The target is the EndoU domain-containing protein from Pseudomonas.

Target sequence: MMNKVIAIHAARVALAGLALASGLTFAASGAVCPWGDSATVPVVNQKHVFCGEINKKGKAVGFHSRPGGTLPATVQVTDDTVIAPTTSTGIYEMTKFDILDGNQGPASKTRSTMFPDSCSHDQVLAAIVNAASGSTTDTGKFTGSSGSGCTVGGKAFAIEGWLLDGKVNTAYPSAIKP

Starting minibinder: NKEEESVRIVDIIDFLEFIYIALRDLLHEVERGGGSRRAYYIIEILLQIVFELIEKYEFKLDRL

Co-folded model of the target and the binder:
Amino acid sequence: MMNKVIAIHAARVALAGLALASGLTFAASGAVCPWGDSATVPVVNQKHVFCGEINKKGKAVGFHSRPGGTLPATVQVTDDTVIAPTTSTGIYEMTKFDILDGNQGPASKTRSTMFPDSCSHDQVLAAIVNAASGSTTDTGKFTGSSGSGCTVGGKAFAIEGWLLDGKVNTAYPSAIKP
Amino acid sequence: NKEEESVRIVDIIDFLEFIYIALRDLLHEVERGGGSRRAYYIIEILLQIVFELIEKYEFKLDRL
Repeated sequence: MMNKVIAIHAARVALAGLALASGLTFAASGAVCPWGDSATVPVVNQKHVFCGEINKKGKAVGFHSRPGGTLPATVQVTDDTVIAPTTSTGIYEMTKFDILDGNQGPASKTRSTMFPDSCSHDQVLAAIVNAASGSTTDTGKFTGSSGSGCTVGGKAFAIEGWLLDGKVNTAYPSAIKP
Repeated sequence: NKEEESVRIVDIIDFLEFIYIALRDLLHEVERGGGSRRAYYIIEILLQIVFELIEKYEFKLDRL
């Protein structure tokens, strides 16, 4: 009898101490993407494209555009990161970079094919919408043209992506070199 | 079931990411050694194929 009452009181004190320590842990980090879903038709997951995400299995996904060459707060380069130099195409590759997603991360992303840095946020969004607009399904892979708003050497380029329930979940240039 | 499918898909992605890194390292060795343009071009095609497979399986995982 007595030992069980003492153990219950000790457990309540220990739980209170853990709650205080946990609160400090939550205050330690946060990388916030400033973009939510687009207002376009189809809707585009702008967080995925412009910030990257950490999915529910803990994997870094996305990040395909950094307009003007500016890294968002959600993306960190490390000593292992390679940013391929832009070629005459303007499309390039980033490898081995970290994504932060709120309190999640860092998580390493193996590779992203990047839209040209010369394409603004709105130009990249319009290019993705143009490429996705020809799709006949609401779920699955699409391919299409970037259109006129985002070009490489004055030419539209191929965009590949994936629709999920009518929303563009991800989109990226389909090849680095023509 | 969905949980078993999810674990299988994660394992596939992990293998594909390993293959991607290995192929990229091979590409860099071909570049450093002055390797043939044909070898370089073939490895680039393989890298693109592996990248597309990773994106496909990431999408399958998100769908679950």

All structures and binding outcomes here were estimated by computation, and none has been measured.

The first step, L47W, replaced a leucine on the binder's second helix that only grazed the target's R111. Should this replacement be made, the prediction ran, recognition of the target would deteriorate. The variant could not be placed on the target with confidence, and the starting design remained the parent, the one to beat. A large, oily ring may be a poor match for this charged patch.

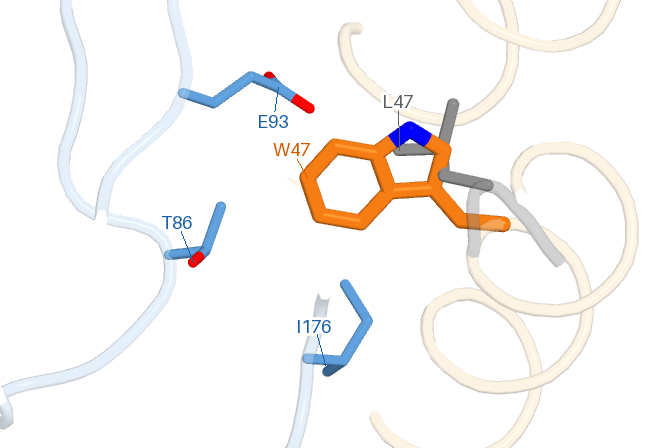
L47W near the target's T86, E93 and I176, with the old side chain in gray, the new one in orange and target residues in blue. Throughout, dashed lines are the polar contacts of just the one model drawn; the text counts only contacts that most of the models share.

E55D shortened a glutamate on the same helix that lay against the target's Y172. Once it was made, the modelled interaction was undermined, and the parent stayed. No reliable pose emerged. Aspartate keeps the charge but is one carbon shorter, so reach may matter here.

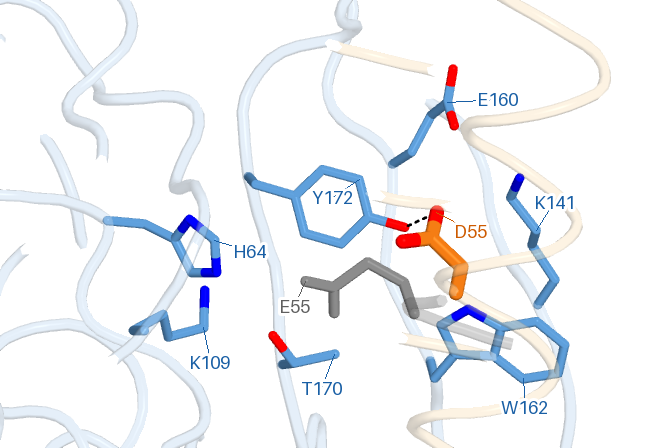
E55D with the target's K109, W162, Y172 and their neighbors.

L47K returned to the leucine at the edge of the target's R111. It was predicted to be favorable for binding, and the variant became the parent. The lysine formed a salt bridge with the target's E93. A flexible, polar side chain probably suits these charged surroundings better than a greasy one.

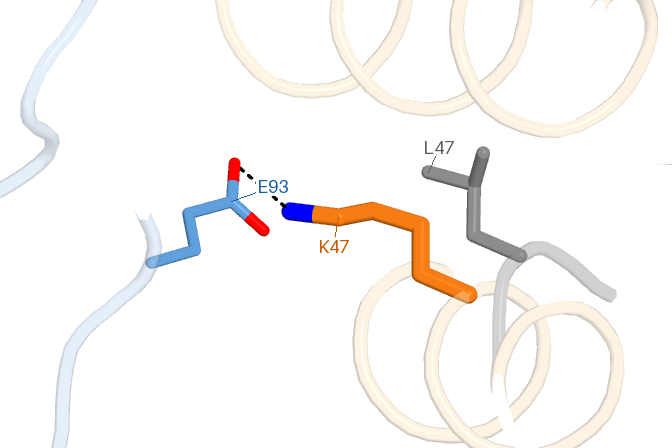
L47K beside the target's E93.

F59H changed a binder phenylalanine that rested on the target's T139, G140, W162, L163 and L164. With this replacement, recognition was expected to improve, and it was carried forward alongside L47K. The histidine kept only the contact with W162, while the binder's R63 settled against T139. Fewer contacts do not readily explain a gain, though a smaller, more polar ring may fit this spot more comfortably.

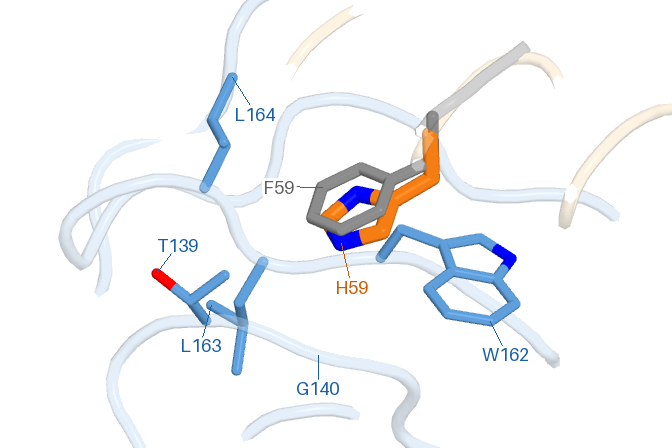
F59H among the target's T139, G140, W162, L163 and L164.

On the first helix, E17M replaced a glutamate that made a salt bridge with the target's K59 and both hydrogen-bonded to and packed against its T110. Once it was made, the predicted interaction was severely undermined, and the replacement was dropped. The model found no dependable pose. Methionine has similar length but no carboxylate, which suggests that the polar contacts were what counted.

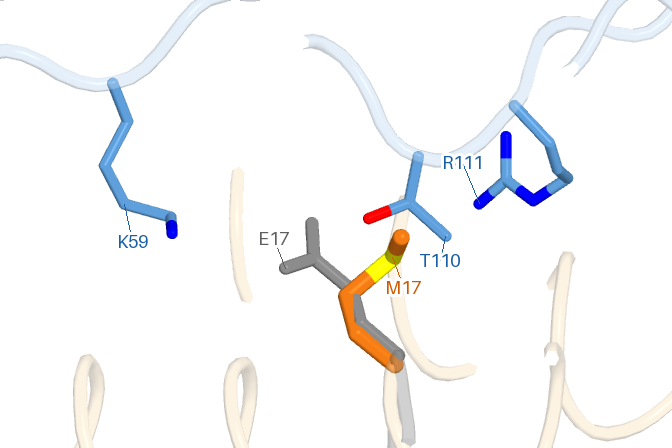
E17M, laid onto the parent's pose, with the target's K59, T110 and R111.

E55D was then tried on the updated parent, where the glutamate still leaned on the target's Y172. It was computed to be strongly unfavorable for binding, and the parent stayed. This time the aspartate made a salt bridge with the target's K141, hydrogen-bonded to Y172 and W162, and packed on the latter. Elsewhere, the binder's R24 reached the target's V82, while its V10 left K57 and its E52 left E160. These contacts do not explain the loss, a reminder that more bonds in a model need not mean a better design.

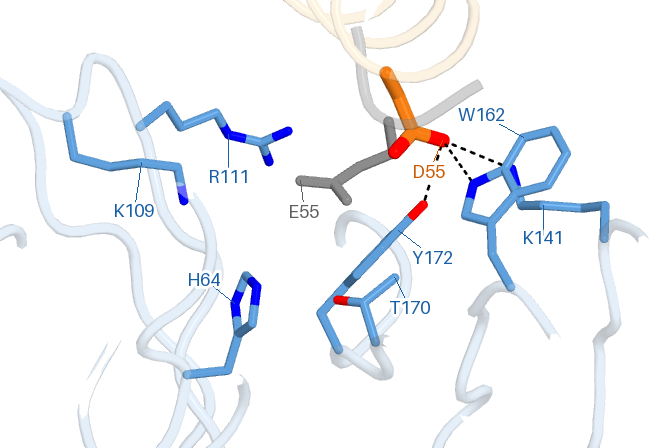
E55D with the target's K141, W162, Y172 and surrounding residues.

Y41N replaced a second-helix tyrosine that touched P178, the target's last residue. The forecast was that recognition would continue essentially unaltered, so the parent was retained. The asparagine made no lasting contact with the target, suggesting that the tyrosine's hold on the chain end contributed little.

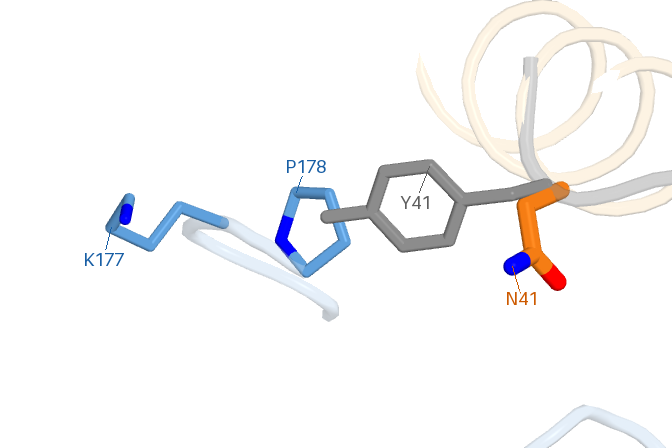
Y41N near the target's K177 and P178.

E55W put a tryptophan in place of the glutamate lying against the target's Y172. Once it was made, the modelled interaction was badly weakened, and the variant was set aside. It had no trustworthy pose. An aromatic neighbor might seem to invite another ring, but this one adds bulk and removes the charge, and either could be the trouble.

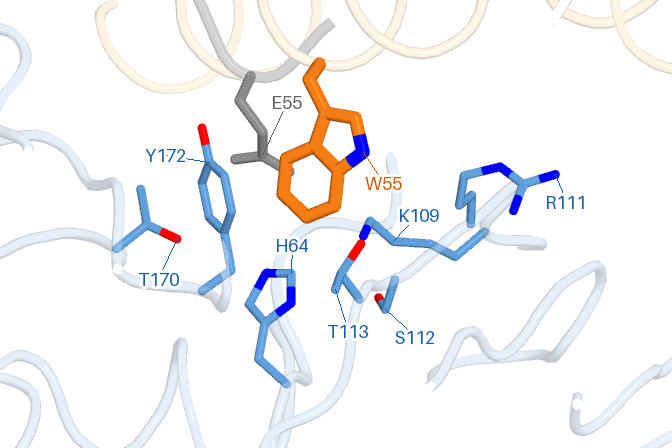
E55W with the target's H64, K109, R111, Y172 and nearby residues.

H59I changed the binder histidine resting on the target's W162. It was predicted to be highly unfavorable for binding, and histidine stayed. No convincing placement was found. Both phenylalanine and histidine had supported a pose, so the site may want a flat ring that branched isoleucine cannot imitate.

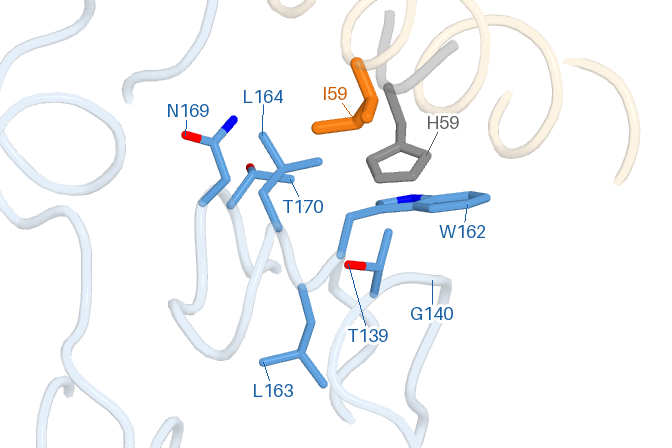
H59I with the target's W162, L163, L164 and their neighbors.

V10I added a carbon to a first-helix valine that packed against the target's K57 and K59. Should it be made, recognition was expected to stay about the same, and it was not adopted. The isoleucine touched only K57, and the binder's S6 lost its hydrogen bond to that lysine. Meanwhile the binder's I54 packed on the target's R111, and its E55 and E58 formed salt bridges there. These shifts may have offset one another.

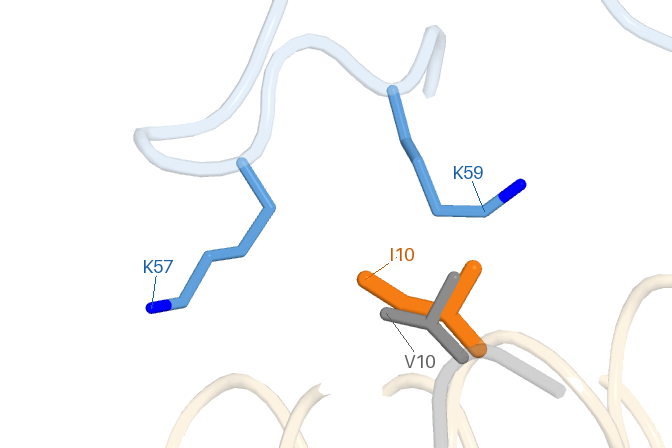
V10I beside the target's K57 and K59.

R24F replaced a first-helix arginine that hydrogen-bonded to the target's T95. Once it was made, the predicted interaction was strengthened, and F24 joined K47 and H59 in the parent. The ring packed against both T95 and the target's V82. Valine and the methyl group of threonine offer a small nonpolar surface, which phenylalanine probably covers better than a charged side chain does.

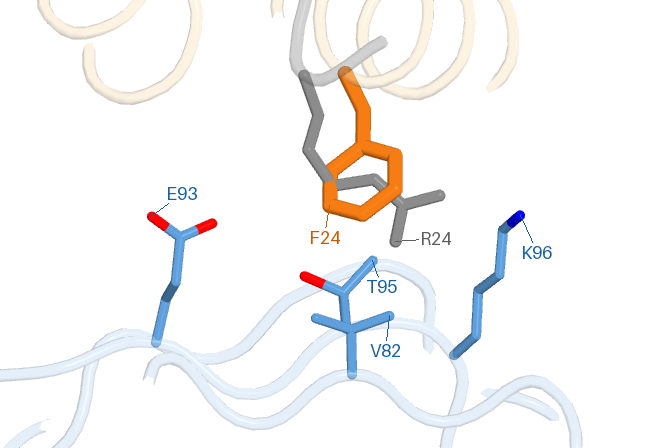
R24F with the target's V82, E93, T95 and K96.

E55L removed the binder glutamate that, in this parent, paired with the target's K109 as well as touching Y172. It was computed to be very unfavorable for binding and was discarded. No pose could be assigned with confidence. With aspartate, tryptophan and leucine all faring worse, the position seemed to need glutamate's length and charge together.

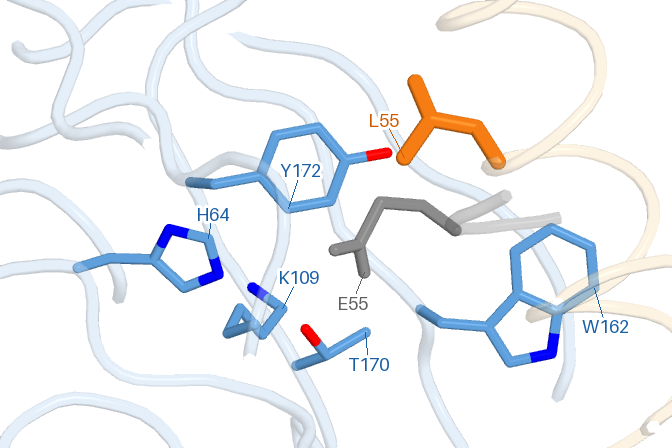
E55L with the target's H64, K109, W162, T170 and Y172.

R63K exchanged one positive side chain for another near the binder's C-terminus, where arginine lay against the target's T139. Recognition was predicted to continue much as before, and the parent stood. Lysine made the same contact, so a long side chain appeared to be enough, without arginine's particular tip.

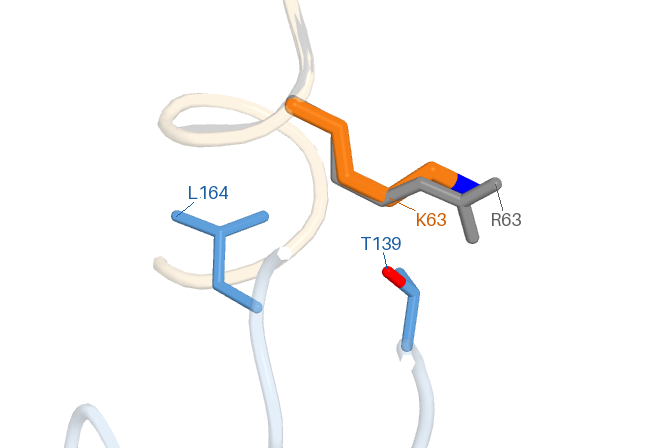
R63K near the target's T139 and L164.

F51M replaced a second-helix phenylalanine nestled among the target's H64, R111, T113 and Y172. Once it was made, the modelled interaction was sharply undermined, and phenylalanine stayed. Methionine reached only R111 and Y172. The binder's Q48 lost its hydrogen bonds to R111 and T113, and its E55 lost the salt bridge to K109, though its F24 picked up the target's A84. The broad ring probably fills this site and steadies the neighboring contacts in a way a thin chain cannot.

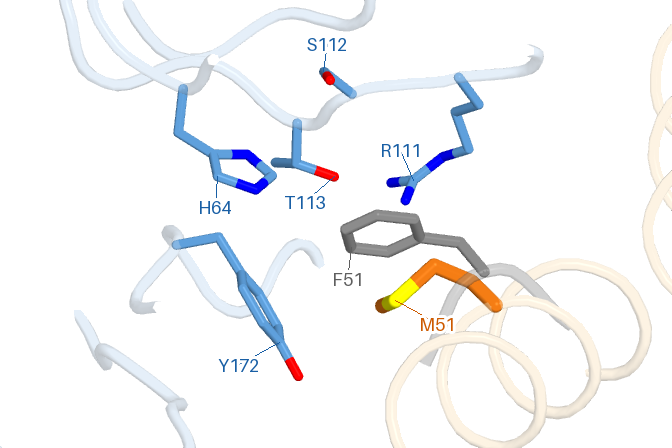
F51M among the target's H64, R111, S112, T113 and Y172.

I13P changed a first-helix isoleucine that packed against the target's K59. It was predicted to be deeply unfavorable for binding and was not kept. The variant had no reliable pose. Proline lacks the backbone hydrogen a helix needs, so it may have distorted the stretch that presents the binder's D14 and E17 to K59.

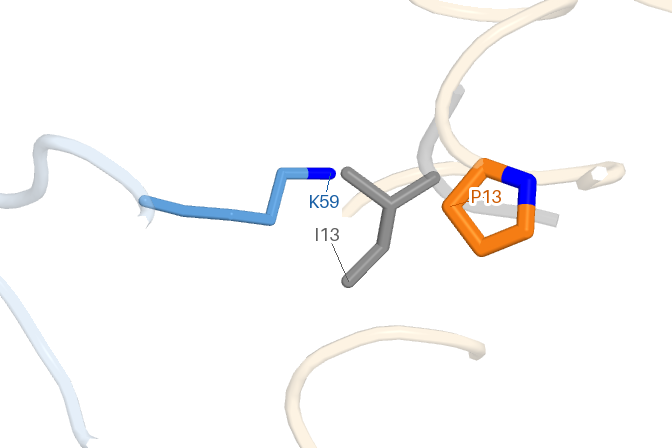
I13P beside the target's K59.

F51T placed a small, polar residue where the binder's ring met the target's H64, R111, T113 and Y172. With this replacement, recognition was expected to deteriorate, and the parent remained. Threonine touched only R111. The binder's Y20 lost its contact with T110 and its hydrogen bond to R111, while a few contacts appeared elsewhere along the first helix. An underfilled site is again the likely cause, although the contacts leave unclear why threonine cost less than methionine.

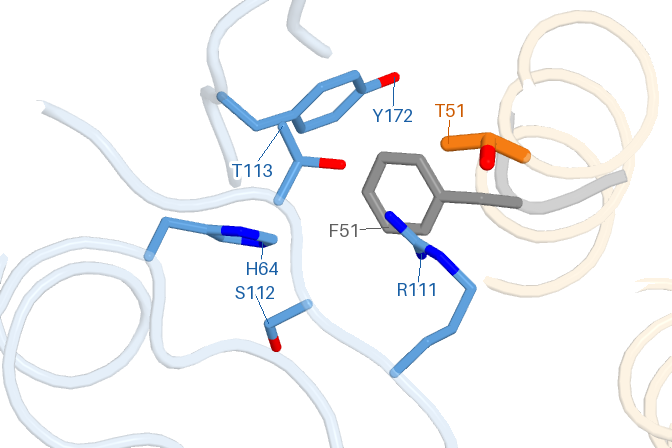
F51T among the target's H64, R111, S112, T113 and Y172.

K47E reversed the charge of the binder lysine that paired with the target's E93 but also sat near its positive R111. Once it was made, the computed interaction was roughly preserved, and lysine was retained. The glutamate now faced a like charge in E93, and the binder's Y20 lost its hydrogen bond to that residue. The salt bridge therefore looked dispensable. Between target residues of opposite charge, being polar may matter more than the sign.

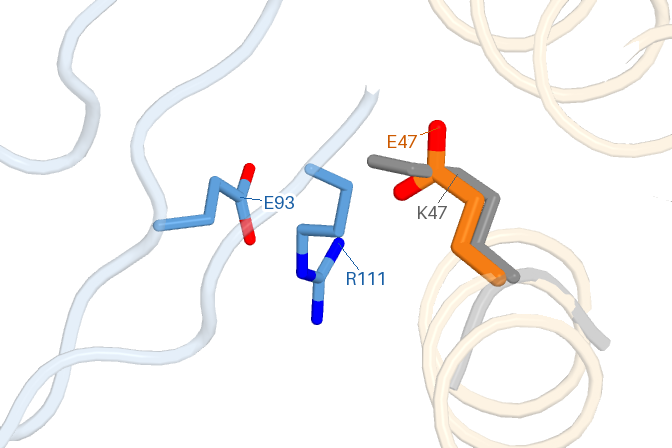
K47E with the target's E93 and R111.

D14N removed the charge from a first-helix aspartate that formed a salt bridge with the target's K59. It was predicted to be neutral for binding, and the parent stayed. Asparagine hydrogen-bonded to the same lysine, while the binder's Q48 lost its bond to the target's T113. A neutral partner probably sufficed because the binder's E17 still supplied a negative charge nearby.

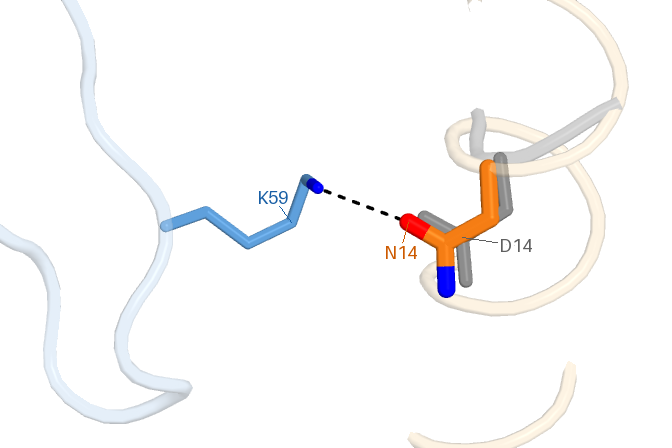
D14N beside the target's K59.

The best design overall carried R24F, L47K and F59H. It had a confidently modelled interface and was predicted to bind far better than the starting design.

Final sequence: NKEEESVRIVDIIDFLEFIYIALFDLLHEVERGGGSRRAYYIIEILKQIVFELIEKYEHKLDRL

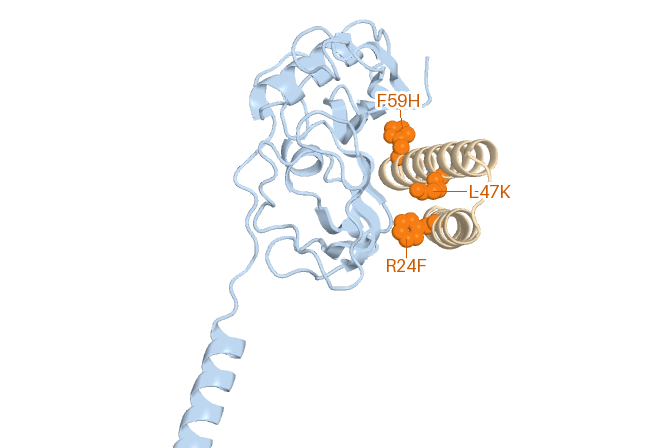
The final complex, with the target in pale blue, the binder in pale orange and the side chains that differ from the start as orange spheres.

For this target, the predictions favor a binder anchored by two glutamates and a central ring: E17 against the target's K59 and T110, E55 reaching its K109 and Y172, and F51 filling the space among its H64, R111, T113 and Y172. Around these, they favor a nonpolar ring at binder position 24 over the target's V82 and T95, histidine at 59 against its W162, and a long polar side chain of either charge at 47, near its E93 and R111. Binder positions 10, 14, 41 and 63 each tolerated the one replacement tried. The changes to avoid are stripping the charge from either anchoring glutamate, shortening E55, giving up the ring at 51 or 59, putting tryptophan at 47, and placing proline within the first helix.